Scientist: A phenylalanine near the end of the target chain lies against several of the binder's side chains. The target is a bacterial thioesterase domain-containing protein, and the design is a 73-residue minibinder.

Target: MAGRPASPDHGRMHTLARTWIDDVLAGSPVTRALGIEVVAAAPEEVTLRLAFRHDLTTVPGVLHGGVVATLVDVAGAAASASGLTPGDAATGGATTQLDVSYAGAAGSDLTATATVLRRTRSATHSQVVVRDLDGEVVALAQVTSRIFH

Starting binder: SNSSDAADEALDAAHRRLLELIRQYLKDNPGATFGEAIDYAIEQLRKAGEIDAAAFFQKHKNKLNFPPELIRQ

The predicted pose of the binder on its target:
């Protein structure tokens, strides 16, 4: 089973979750302005991409740490939303904690993969790993999301 | 005692009231920004005595996300 996201019984998100991710989280004005895109989304795992641009750098050739943090925030929020179904009666969410460890220079296009580690009634705890084009980890993060019901 | 579940439920209820207040404010004030509607709704929660919920929403204002239909108007 290559990639494990192809689990057919529940390998796809409910359309509610996809709409929330596409329209609210990845479709927000800041996400569009930064060019953050959804690459893959499945229940409890979402991958986003950010293309390198000179106007997003802190010094030549290195993406600003705040841009990386925005990518992480959106990825964690999307992972939190990825398991939503109508039965959850969710009305919104909030990122309540964002903890980013910068492990390397972000010098290329980035991918951020967010995975849900723990889901409780009102909180989702996600890990986000940010990699460069060579597959090297440039950031590792934990994101806590509140889900309002 | 386990007051965590009760606090979570109270916050969920306050969030539903927040959304209603935002919707009504935007309807009544077609030129208002979404940020103005949020500020109004938080203040109404404070006035209604929902101090802890209002404080929570104020603290996390920049990280709230909302139902798609509310954002699109």
């Amino acid at each position: 089973m290559a990639g494990r996201p192809a689990s057919p019984d529940h390998g796809r998100m409910h359309t509610l979750a996809r709409t929330w991710i596409d329209d609210v989280l990845a479709g927000s004005p800041v996400t569009r302005a930064l060019g953050i895109e959804v690459v893959a989304a499945a229940p409890e795992e979402v991958t986003l991409r950010l293309a390198f641009r000179h106007d997003l750098t802190t010094v030549p050739g290195v993406l600003h740490g705040g841009v990386v943090a925005t990518l992480v925030d959106v990825a964690g929020a999307a992972a939190s939303a990825s398991g939503l179904t109508p039965g959850d009666a969710a009305t919104g969410g909030a990122t309540t904690q964002l903890d980013v460890s910068y492990a390397g220079a972000a010098g290329s296009d980035l991918t951020a993969t967010a995975t849900v580690l723990r889901r409780t009634r009102s909180a989702t705890h996600s890990q986000v790993v940010v990699r460069d084009l060579d597959g090297e980890v440039v950031a590792l993060a934990q994101v806590t999301s509140r889900i309002f019901h | 005692s386990n007051s965590s579940d009760a606090a979570d439920e109270a916050l969920d209820a306050a969030h539903r009231r927040l959304l209603e207040l935002i919707r009504q404010y935007l309807k009544d004030n077609p030129g208002a920004t979404f940020g103005e509607a949020i500020d109004y709704a938080i203040e109404q929660l404070r006035k209604a005595g929902e101090i802890d919920a209002a404080a929570f929403f104020q603290k996390h204002k920049n990280k709230l996300n909302f139902p798609p239909e509310l954002i699109r108007q």

Colleague: That is the target's Phe148, on a strand. Every structure and outcome here is computed, and none is measured. Each round is compared with the reference, the best design so far.

Scientist: What comes of tryptophan in place of His15, in the binder's first helix?

Colleague: The modelled interaction gets stronger, and this becomes the reference. Histidine hydrogen-bonds to target Thr91 and rests against Phe148. Tryptophan does both, reaches Gly92 and bonds to Thr91's backbone too. The larger ring probably covers this patch better, though a few contacts elsewhere fade.

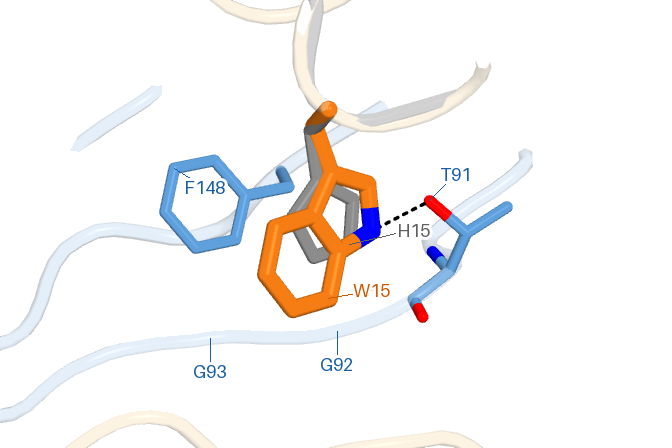
Tryptophan in place of His15 beside Thr91, Gly92 and Phe148, with the old side chain gray, the new one orange and target residues blue. These views use one predicted model apiece and draw its polar contacts as dashes; the description keeps to bonds found in a majority of the models.

Scientist: And tyrosine in place of Asp8, in the same helix?

Colleague: That is predicted to be severely damaging. Aspartate hydrogen-bonds to target Ser122 and makes a backbone hydrogen bond with Arg146. With tyrosine, the binder cannot be placed reliably, so its new contacts are unknown. A bulky ring may not suit this polar spot.

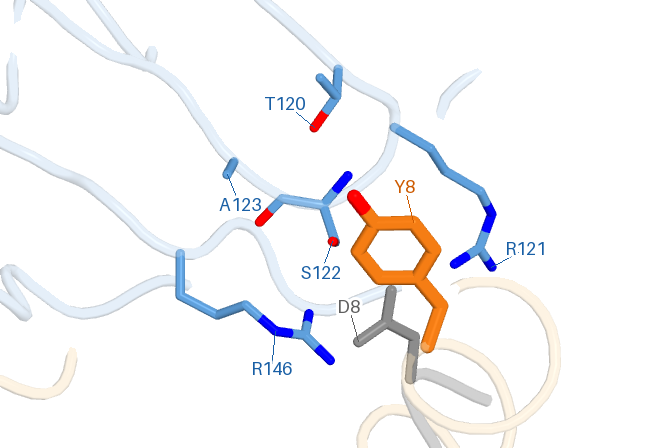
Tyrosine in place of Asp8, overlaid on the earlier pose near target Arg121, Ser122 and Arg146.

Scientist: How about tryptophan in place of Asn65, in the binder's loop after helix three?

Colleague: It is computed to be favorable and is carried forward. In the reference, asparagine touches only target Gly93, pairing backbone to backbone. Tryptophan keeps that pairing, hydrogen-bonds to Thr95, and nestles among Leu25, Ala77, Ser80, Ala94, Ser145 and Ile147. It appears to fill a largely nonpolar pocket between the target's helices and strands.

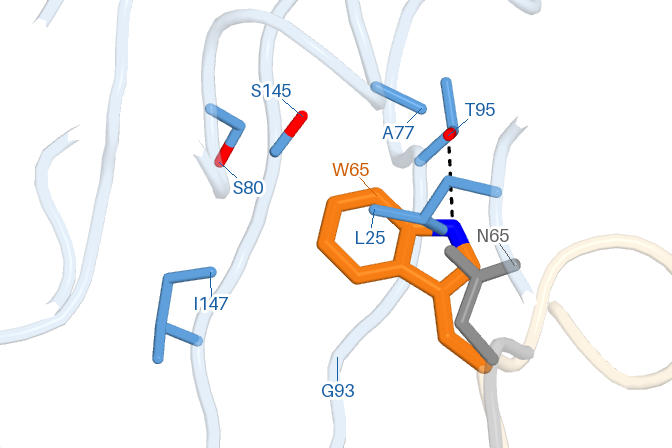
Tryptophan in place of Asn65 among target Leu25, Ala77, Ser80, Gly93, Thr95, Ser145 and Ile147.

Scientist: Next door, serine in place of Leu64?

Colleague: This swap is expected to hurt. Leucine lies against target Phe148, while serine just grazes Gly93 and Ala94. The binder's Trp65 also loses its hydrogen bond to Thr95, so leucine may help position the loop.

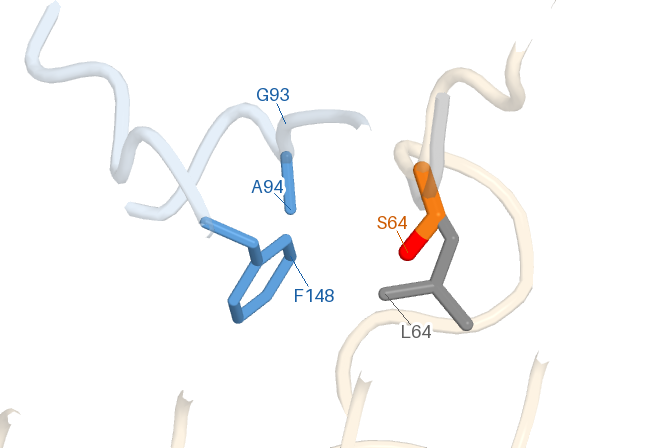
Serine in place of Leu64 near target Gly93, Ala94 and Phe148.

Scientist: What does methionine in place of Leu19 do, in helix one?

Colleague: It is predicted to be tolerated, with no real change, so the reference stands. Both nonpolar side chains only brush target Thr91.

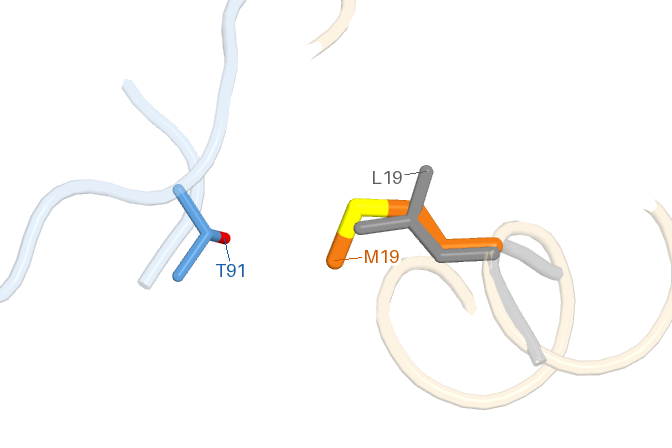
Methionine in place of Leu19 beside target Thr91.

Scientist: Back in the loop, threonine in place of Trp65?

Colleague: The modelled interaction gets weaker. Threonine retains the backbone pairing with target Gly93 and touches Trp20, but gives up the pocket and the hydrogen bond to Thr95. It seems too short to reach inside.

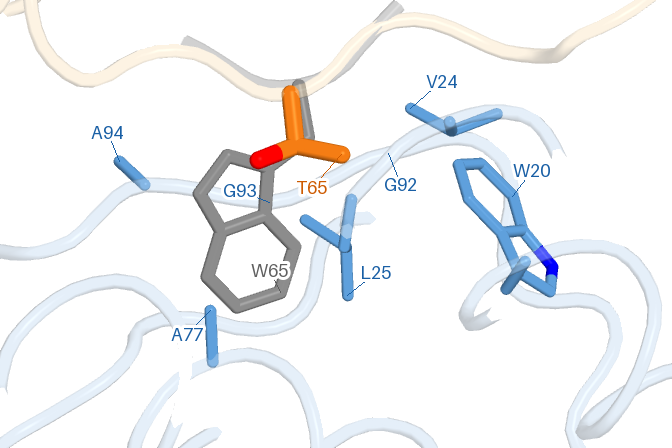
Threonine in place of Trp65, with target Trp20, Leu25, Ala77 and Gly93.

Scientist: Suppose we have asparagine in place of Asp28, in helix one, with leucine in place of Phe57, in helix three?

Colleague: The pair is computed to be neutral and is not kept. Position 28 makes no lasting target contact either way. Leucine has much less contact with target Phe148 than phenylalanine does, which suggests this ring is dispensable, though neither swap appears alone.

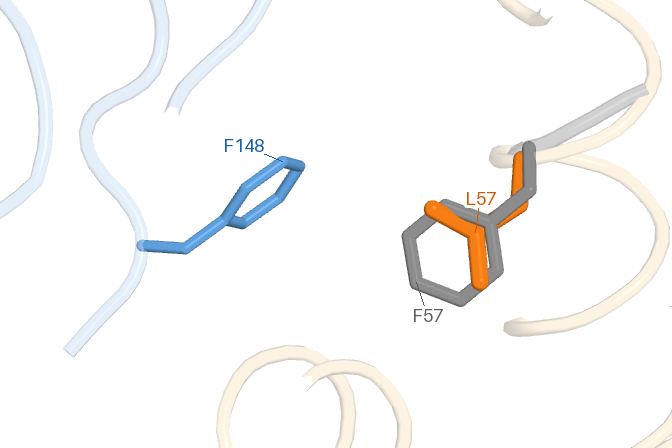
Leucine in place of Phe57 beside target Phe148.

Scientist: And glutamate in place of Gln24, in the first helix?

Colleague: It is expected to make little difference, and the reference stays. Neither side chain steadily engages the target, so the added charge has no obvious partner.

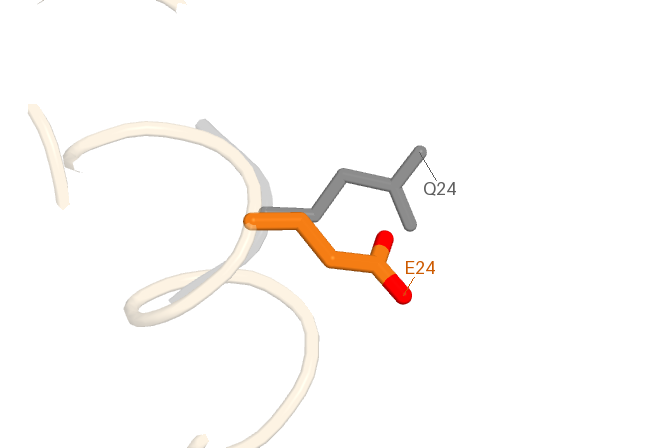
Glutamate in place of Gln24, with no target residue near enough to draw.

Scientist: What about leucine in place of Phe56, in helix three?

Colleague: That is computed to be unfavorable. Phenylalanine presses against target Arg146 and Phe148, whereas leucine only skims Phe148. Other contacts go too: binder Asp8 with Arg146, Leu64 with Phe148, and Trp65 with Ile147. The broad ring may brace the surrounding interface.

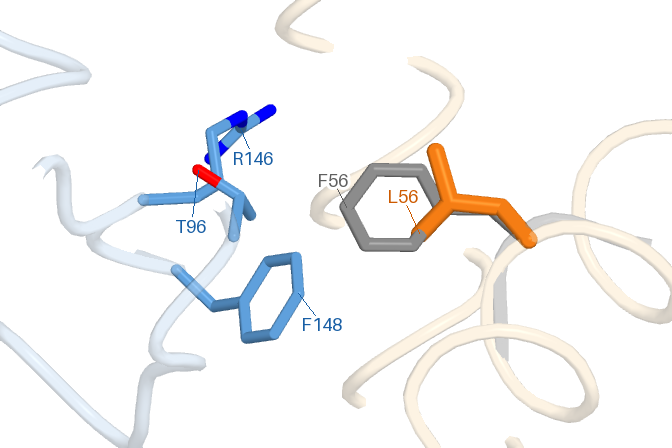
Leucine in place of Phe56 near target Thr96, Arg146 and Phe148.

Scientist: In helix one, glutamate in place of Asp12?

Colleague: It is predicted to be damaging, despite the unchanged charge. Both acids touch target Phe148 and hydrogen-bond to His149's backbone, but the salt bridge moves from Arg146 to Arg121. Binder Asp8 loses its hydrogen bonds to Ser122 and Arg146, and Leu64 leaves Phe148. The extra carbon plausibly upsets a closely spaced polar network.

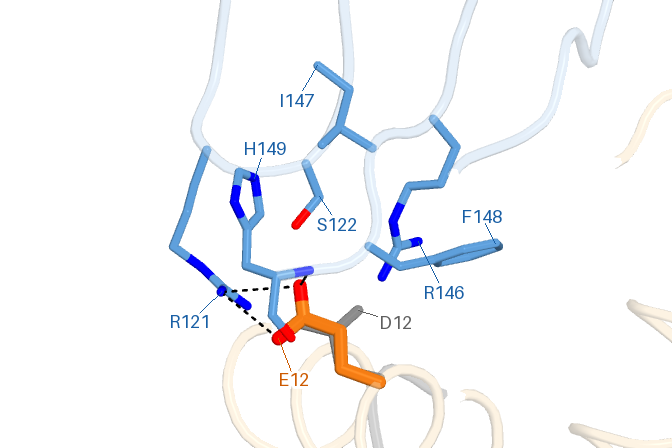
Glutamate in place of Asp12 among target Arg121, Ser122, Arg146, Phe148 and His149.

Scientist: How does the loop take glutamine in place of Leu64?

Colleague: The modelled interaction weakens. Like serine, glutamine trades packing against target Phe148 for a faint touch on Gly93 and Ala94. Binder Trp65 loses Ser80 and its bond to Thr95. Since a longer polar side chain also falls short, leucine's nonpolar character or shape probably matters.

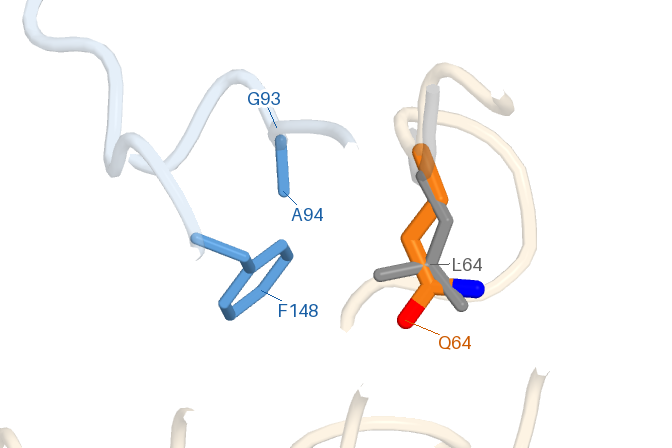
Glutamine in place of Leu64 near target Gly93, Ala94 and Phe148.

Scientist: And glutamine in place of Trp65?

Colleague: That is expected to hurt. Glutamine preserves the hydrogen bonds to target Gly93 and Thr95 and still meets Leu25 and Ala94, but misses Ala77, Ser80, Ser145 and Ile147. Alongside asparagine and threonine, this suggests that tryptophan's advantage comes from filling the pocket.

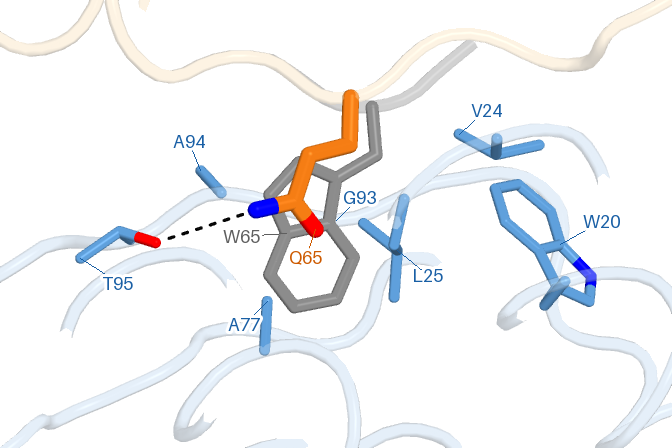
Glutamine in place of Trp65, with target Leu25, Ala77, Gly93, Ala94 and Thr95.

Scientist: What follows from glutamate in place of Ala7, in helix one, plus tryptophan in place of Tyr40, in helix two?

Colleague: The modelled interaction is essentially unchanged, and neither is adopted. These positions have no persistent contact with the target before or after.

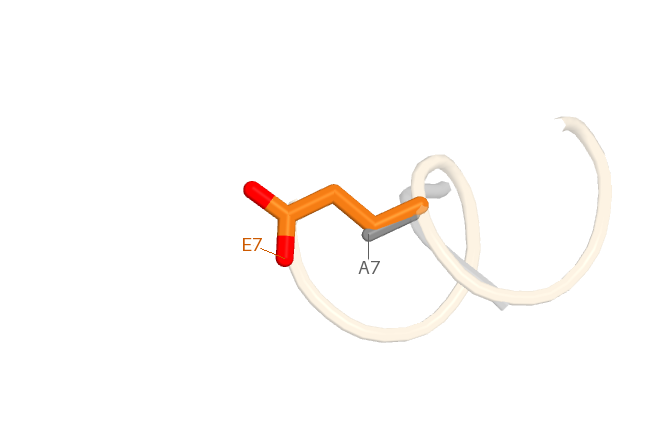
Glutamate in place of Ala7, with no target residue within drawing range.

Scientist: Now methionine in place of Leu19 again, with glutamate in place of Lys63, in the loop?

Colleague: Together they are predicted to be advantageous, and both enter the reference. Methionine still only brushes target Thr91. Glutamate, like lysine, lies against Thr95 and pairs with its backbone. Methionine alone is neutral, which points to glutamate or the combination. The contacts don't explain the gain: glutamate sits near the like charge of target Asp73, and binder Leu64 loosens from Phe148.

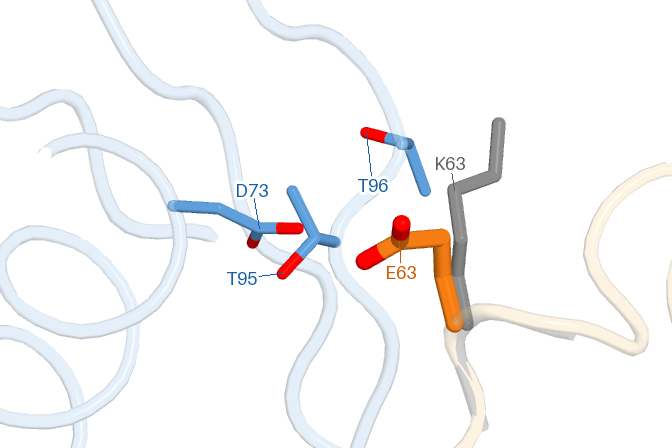
Glutamate in place of Lys63 near target Asp73, Thr95 and Thr96.

Scientist: What happens with histidine in place of Leu64?

Colleague: It is computed to be strongly unfavorable. Both leucine, in this reference, and histidine only graze target Gly93, Ala94 and Phe148, so direct contacts don't account for the drop. Binder Phe56 loses Thr96 and Arg146, and Trp65 loses Ser80, although Met19 and Pro67 gain contact with Thr91. As with serine and glutamine, a polar replacement may unsettle the loop.

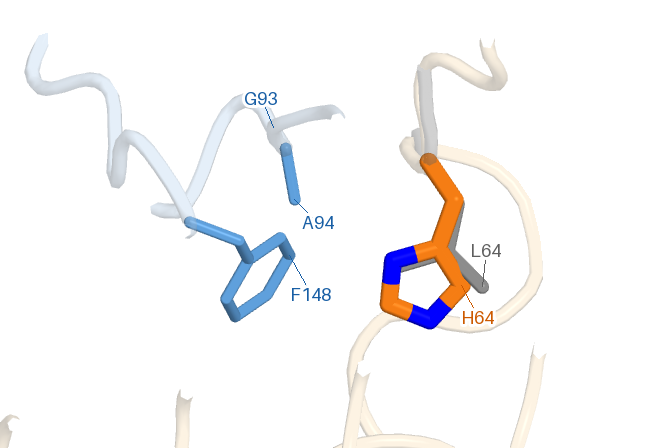
Histidine in place of Leu64 near target Gly93, Ala94 and Phe148.

Scientist: Further along that loop, threonine in place of Pro67?

Colleague: The modelled interaction gets weaker. Threonine keeps proline's contact with target Trp20 and adds Thr91, but binder Phe56 loses Arg146 and Trp65 loses its bond to Thr95. Proline's rigidity may help hold the loop in shape.

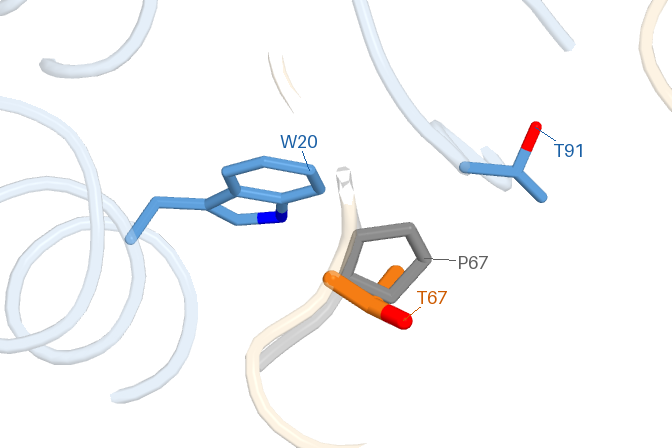
Threonine in place of Pro67 beside target Trp20 and Thr91.

Scientist: Which design comes out best overall?

Colleague: The one carrying Trp15, Met19, Glu63 and Trp65. Its interface is confidently modelled, and its predicted binding is far better than the starting design's.

Final binder: SNSSDAADEALDAAWRRLMELIRQYLKDNPGATFGEAIDYAIEQLRKAGEIDAAAFFQKHKNELWFPPELIRQ

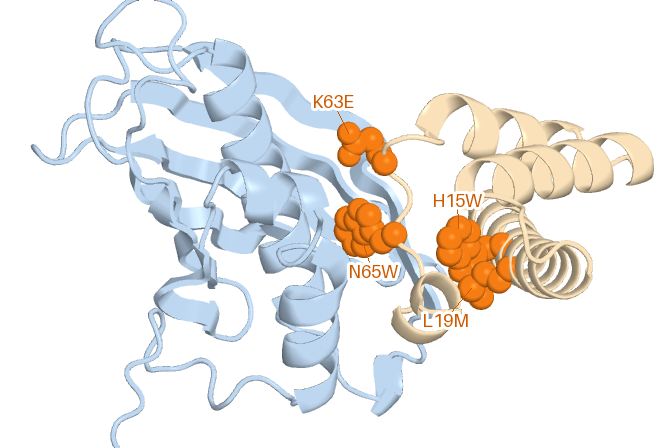
The whole final complex, with the target pale blue, the binder pale orange and the side chains changed from the start as orange spheres.

Scientist: So what does this target want from a binder?

Colleague: The predictions favor large aromatics: tryptophan at binder position 65 in the pocket by target Leu25 and Ile147, tryptophan at 15 over Thr91 and Phe148, and phenylalanine at 56 against Arg146 and Phe148. They favor short acids at 8 and 12, facing the target's Arg121, Ser122 and Arg146. The binder's loop does best with leucine at 64, proline at 67 and its backbone paired with target Gly93 and Thr95. Glutamate at 63 is favored alongside methionine at 19, for unclear reasons, and positions 7, 24, 28, 40 and 57 seem permissive. The predictions argue against a bulky ring at 8, a longer acid at 12, polar residues at 64, and smaller side chains at 56 or 65.